# A minibinder on the surface of a STAS/SEC14 domain

The binder covered a patch of helix, strand and loop on the STAS/SEC14 domain-containing protein from Asticcacaulis. This surface mixed leucines and valines with polar and charged side chains.

Target: MPSELFKLSVDHDLKLISMRLKGSEASAYYVDRMLAGYDGIDAPCLYDWLLDYRQFSGIIEGQDVERLAQHWRDLADGQSAGSKIAVVTDDVLTPARANAFRHLFPKDEIRTFHDLNTALVWLKHIDVGR

Starting binder, 89 residues: MKFVKLIIDKKEFEKVINSPKDKELLKAFLKKQREELKKKGLSEEEQERILSKLEELIGIIQKNKNLWDLLEEDGDNVIIEFVLSEENQ

This is the structural model for those sequences.
């Protein structure tokens, strides 16, 4: 089936969860799969994220962002963890959307990027920092 | 913001990724990509900037091969997009 609309990969050495969205299905389609992906990972709150939206032409609705954020906060409850969340996009509106995400992820750092290199360099620097 | 897309043969790129110590293979690969950038009309400075980014990405994937999964594939090709300039459009 169309697993190509959502792809998840995990790098345990880098502590990086990567997700690529394609197409314009309903926002619940993508968020449901993000949530299912986290359920398959042990202690996902210890990982950083890379969200590749470059082939995504839909919209993640606010109610689905809130579901994702609540799940993330539940996973992080009682933990003193913060994650880097890199969003890769060529959409001009994504920086504003990322700012709206910020208050829902108070322990995390969210940044937007326009190519994969700069996102990976930012995320990889955290692996070198302690 | 200006972007450039490289369309790279998947098998050729995979060979480069899997041969981190083969300097001649990497050099030949980058020379081929420079010719593609010239066809797109990029200046020498722009070519060097993009090739530097491509070489960096190759190194990152060579160290963590699971990161290959982040690349866009289209049939027998890998599509890699880079920001060419940061000026707003």

Nothing was measured in a lab: structures and outcomes alike were computed predictions. Each variant was made from the best design so far, called the baseline, and compared with it.

## Binder helix 3 against the target helix

Predicted binding for L57F placed it far below the baseline. The binder's L57, in helix 3, had rested against target N117, and with phenylalanine there the binder could not be placed reliably. A rigid aromatic ring may have been too bulky for the space.

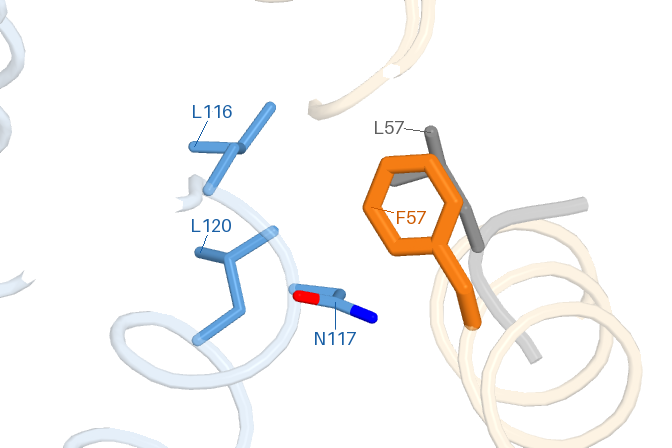
L57F near target L116, N117 and L120, with the old side chain gray, the new one orange and target residues blue. Each close-up shows one of several predicted models, with close polar atoms joined by dashes; only those that persist from model to model count as bonds in the text.

Versus the baseline, the variant with L57Y and E72Q was predicted to be a much weaker binder. It altered the leucine beside target N117 and a loop glutamate lying against target Q55, and no dependable complex emerged. The result fit a dislike of rings at position 57, although E72Q could have contributed.

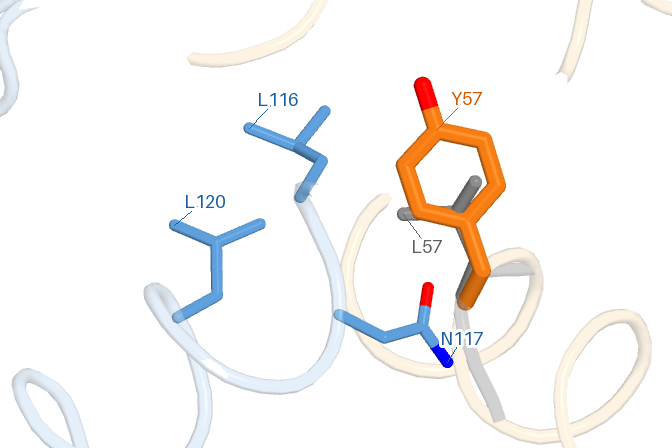
L57Y, overlaid on the earlier design's pose, with target L116, N117 and L120.

## The binder strands and the acidic target loops

With K27E and V83D, predicted binding suffered. Binder K27, in helix 2, had no consistent target contact, whereas V83, in strand 2, lay against target H114 and D115 and made a backbone hydrogen bond to D115. The variant's placement was uncertain. Repulsion between neighbouring aspartates was a plausible cause, but the replacements were not tested separately.

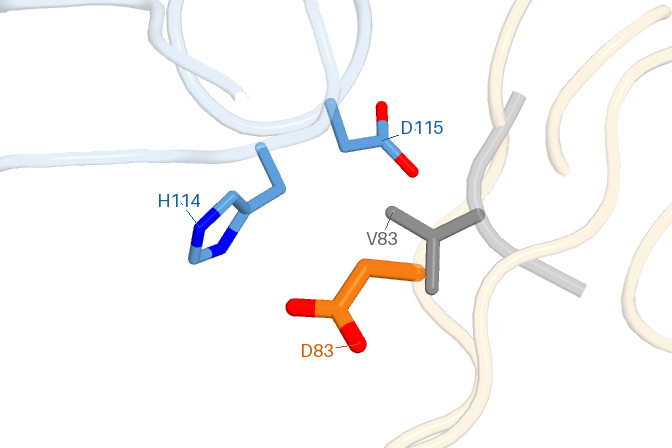
V83D beside target H114 and D115.

With F3L introduced, the binder's expected affinity fell. F3, in strand 1, had leaned on target D90, and the leucine variant found no convincing position. Leucine is also hydrophobic, so the ring's broad, flat shape may have mattered.

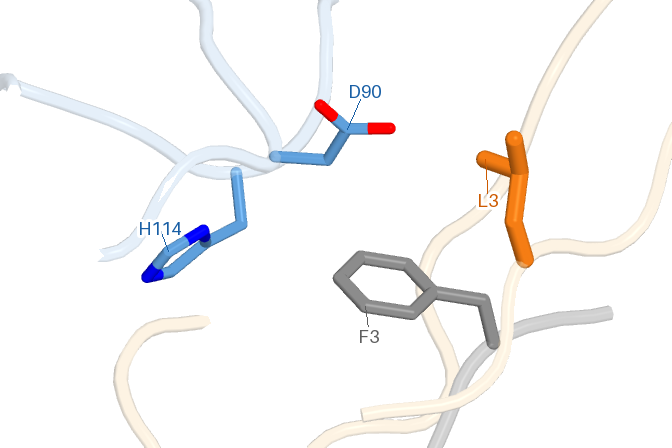
F3L beside target D90 and H114.

The prediction for E81Q put it above the baseline. Binder E81, in strand 2, had held a negative charge close to that of target D90. Glutamine, similar in size but neutral, only grazed target D90 and D115, so the benefit probably came from relieving repulsion. E81Q was carried forward.

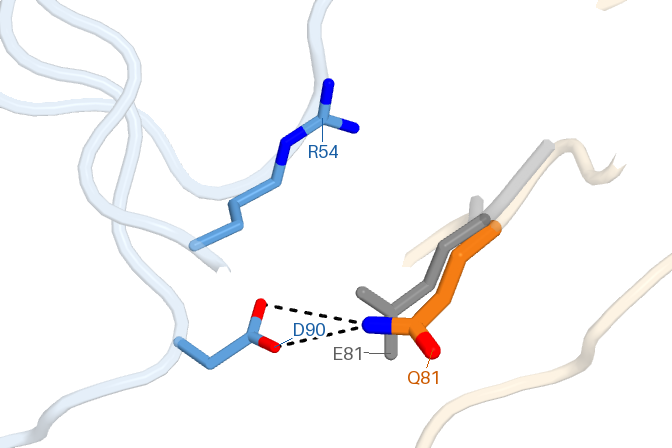
E81Q with target R54 and D90.

## Around binder helix 4 and the target leucines

Against this new baseline, the variant with E55D and N64H was predicted to bind far more strongly. Binder position 55, in helix 3, made no lasting target contact with either side chain. In the following loop, histidine lay against target L14 as asparagine had, and binder I60 gained contact with target N117. The ring may have covered the leucine better, but the contacts did not clearly explain so large a gain or single out either replacement. Both were kept.

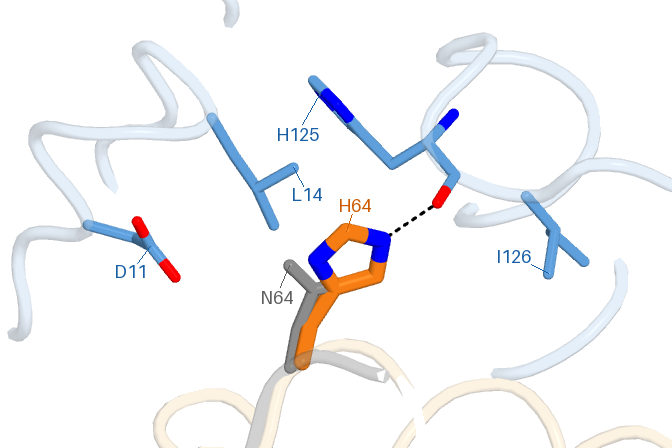
N64H among target D11, L14, H125 and I126.

As for L70G, modelled binding suffered severely. The binder's L70, in helix 4, had nestled against target L116 and L120, and without it there was no trustworthy bound arrangement. Glycine removes the side chain and tends to destabilize helices, so both hydrophobic packing and local structure may have been lost.

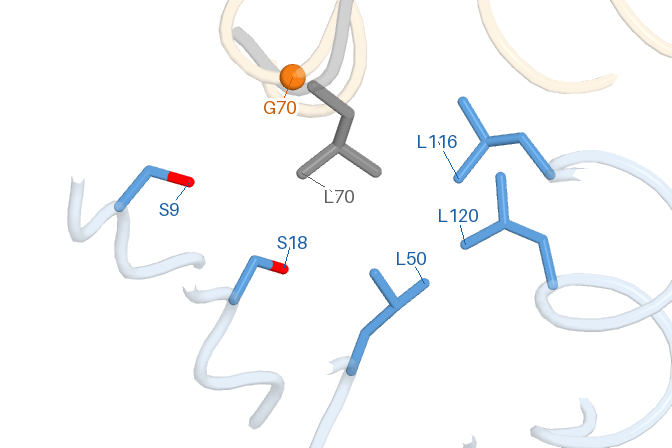
L70G, overlaid on the earlier design's pose, with target S9, S18, L50, L116 and L120.

## Around target H114 and D115

Once K63Q and V83I were introduced, predicted affinity rose. Binder K63, in helix 3, had hydrogen-bonded to the backbone of target D127, while glutamine found no regular partner. I83 preserved valine's contacts with target H114 and D115, including the backbone hydrogen bond, and binder M1 gained contacts with target D91 and V92. The larger isoleucine may have seated this region better, though its effect was not isolated. Both replacements joined the baseline.

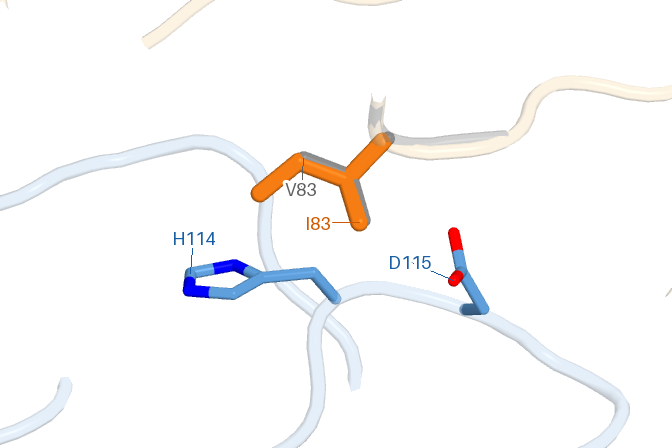
V83I beside target H114 and D115.

Computed binding for M1W with F3N came out far below the baseline. The binder's M1 had spanned target D90, D91, V92 and H114, but tryptophan reached only H114, and N3 scarcely met D90. Binder L57 also lost target L116, F82 lost target D115, and I83 lost its backbone hydrogen bond. A flexible methionine beside a phenylalanine seemed to fit these loops better.

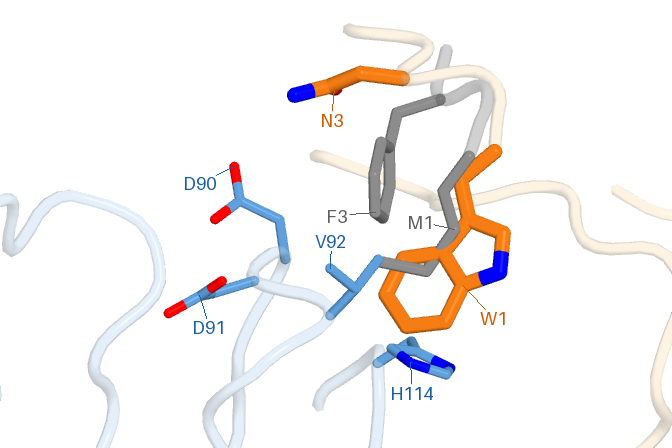
M1W and F3N with target D90, D91, V92 and H114.

Compared with the baseline, the variant with K53R and E56D was expected to be a far weaker binder. In helix 3, K53 had formed a salt bridge with target D115, while E56 had hydrogen-bonded to target N117 and touched V121. Both charges were preserved, yet the binder's position became unclear. Side-chain length or geometry probably mattered at one or both sites.

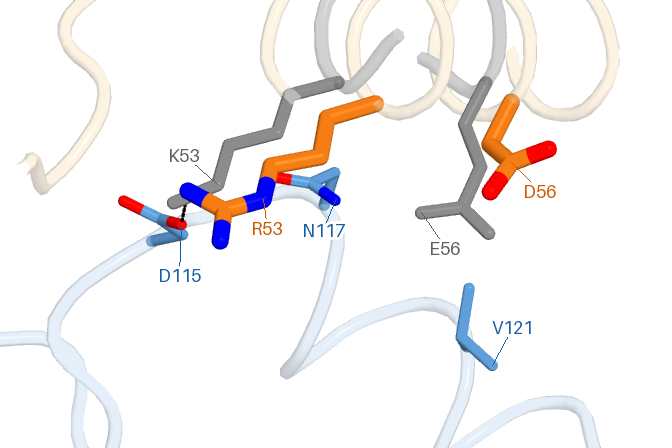
E56D and K53R with target D115, N117 and V121.

In the case of N66D with I83A, predicted binding deteriorated sharply. Binder position 66, in helix 4, only brushed target D11 before and after. A83 kept the backbone hydrogen bond and the contact with target H114 but no longer packed against D115, and binder M1 lost target D90, D91 and V92. Alanine may have been too small, although a new negative charge near D11 could also have hurt.

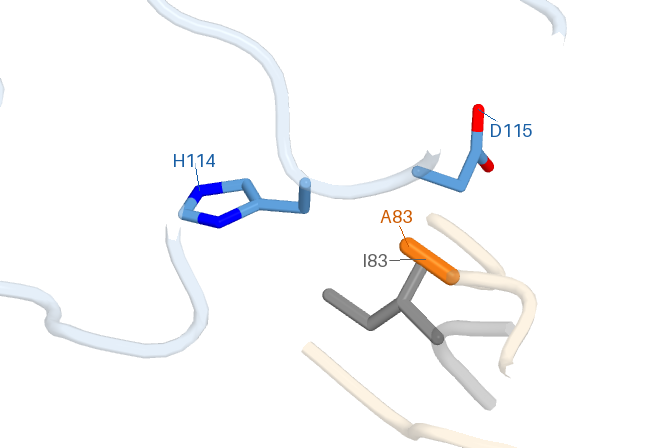
I83A beside target H114 and D115.

## Target D90 and the polar patch at R20, R54 and Q55

When F3L was introduced into the updated baseline, modelled affinity fell steeply. Leucine hardly reached target D90, and binder Q81 lost a hydrogen bond that it had by then formed with that residue. Farther away, binder E56 and L57 lost target V121 and L116, respectively. The ring thus appeared to help position more than its immediate neighbours.

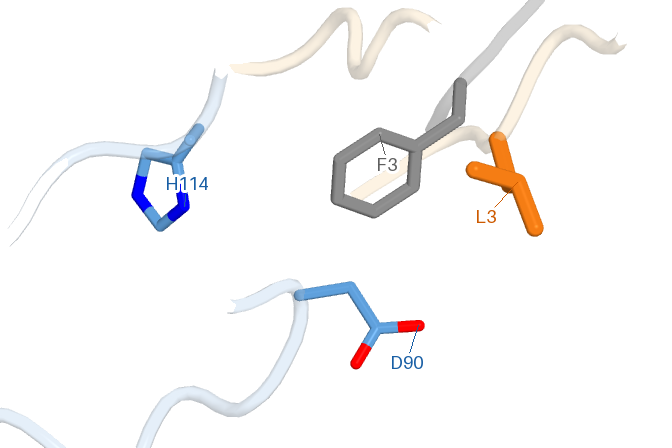
F3L with target D90 and H114.

The prediction for L71M with E72A placed it far below the baseline. In this binder loop, M71 retained the backbone hydrogen bond to target R20, but alanine could not make the hydrogen bond that E72 now had with target Q55. Binder D69 traded its backbone hydrogen bond to target K7 for packing and a salt bridge, F3 gained target H114, and M1 lost target D90 and D91. Losing the Q55 bond may have been costly, but neither replacement was tested alone.

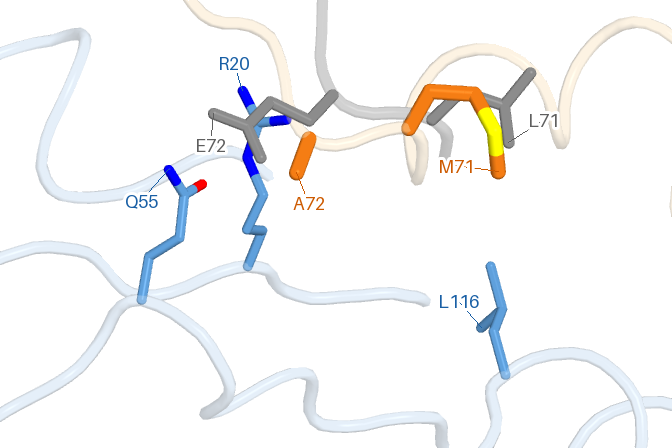
L71M and E72A with target R20, Q55 and L116.

Versus the baseline, Q81I was predicted to bind much more weakly. Glutamine's hydrogen bond to target D90 gave way to a backbone hydrogen bond to target R54. Binder E72 gained a salt bridge with target K22, but M1, E56 and L57 lost target D91, V121 and L116, respectively. Together with E81Q, this suggested that the site wanted a neutral hydrogen-bond donor, and that merely lacking a charge was not enough.

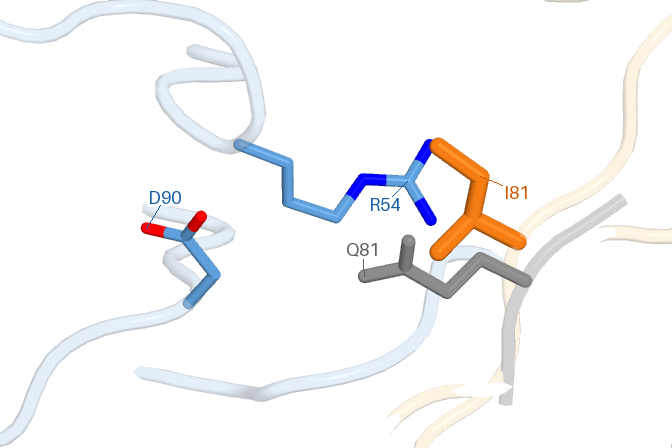
Q81I with target R54 and D90.

## The target stretch from D115 to L120

With I60T and F82R, computed binding suffered greatly. Binder I60, in helix 3, had rested on target L120, and F82, in strand 2, on target D115. No reliable complex was obtained. Arginine might seem a natural partner for aspartate, but both replacements gave up hydrophobic surface, and either could have disturbed the interface or the binder's fold.

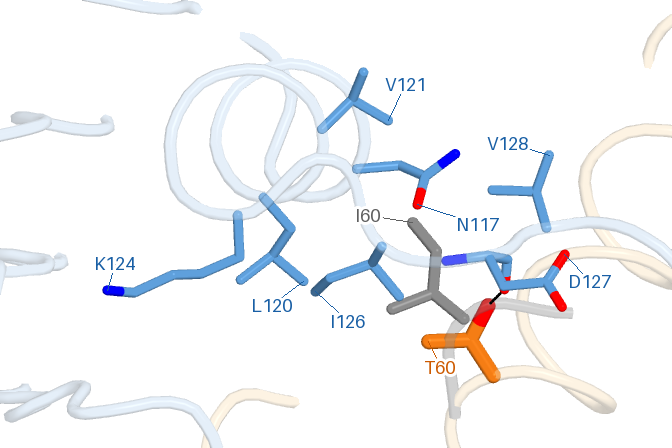
I60T with nearby target residues including N117, L120, V121 and K124.

With K53T introduced, expected affinity dropped a long way. The binder's K53 had paired with target D115, and the variant could not be positioned with any certainty. Threonine is short and uncharged, so losing that salt bridge was the likeliest explanation, though threonine also suits a helix less well.

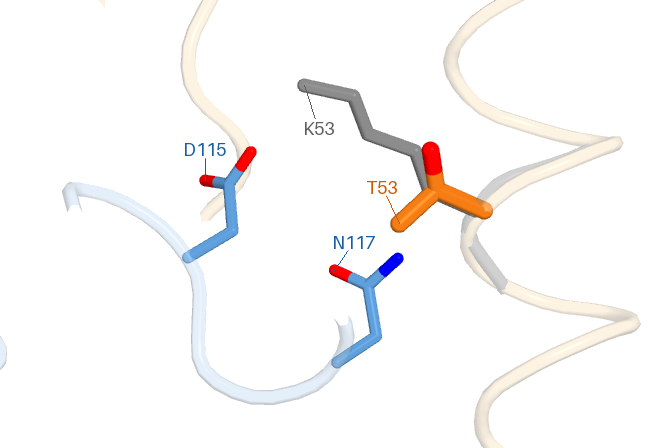
K53T, overlaid on the earlier design's pose, with target D115 and N117.

## The interface as a whole

The best design carried E55D, K63Q, N64H, E81Q and V83I. It was predicted to bind far better than the starting design, with a confidently modelled interface.

Final binder: MKFVKLIIDKKEFEKVINSPKDKELLKAFLKKQREELKKKGLSEEEQERILSKLDELIGIIQQHKNLWDLLEEDGDNVIIQFILSEENQ

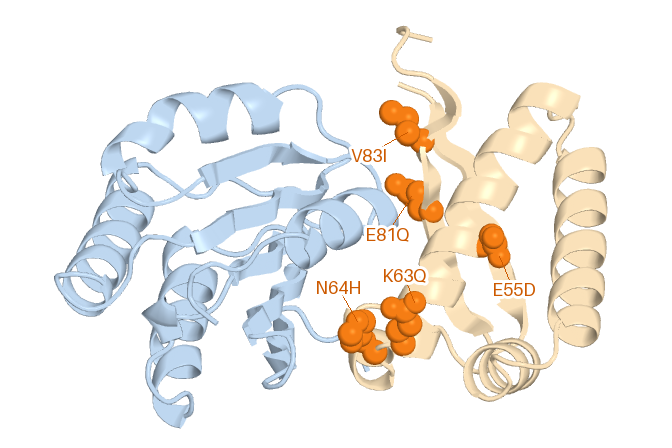
The final complex, with the target pale blue, the binder pale orange and side chains that differ from the start as orange spheres.

The predictions favored aliphatic side chains over the target's leucines. Binder L57 and L70 had the most direct support, with I60 and L67 adding to the cover of target L14, L116 and L120. H64 and I83 each arrived in a favorable pair, so their individual benefits remained inferences. At the target loops, the preferred arrangement had a flexible M1, an aromatic F3 and a branched hydrophobic residue at 83.

Around this packing, the predictions favored well-matched polar groups: lysine at binder position 53 for target D115, glutamate at 56 for N117, glutamate at 72 for Q55, and neutral glutamine at 81 for D90. Backbone hydrogen bonds linked binder residues 69, 71 and 83 to target K7, R20 and D115.

They disfavored an aromatic ring at binder position 57, glycine at 70, leucine at 3, threonine at 53, and glutamate or isoleucine at 81. Paired replacements gave less certain warnings against aspartate or alanine at 83, against polar residues at 60 and 82, and against assuming that side chains of equal charge are interchangeable.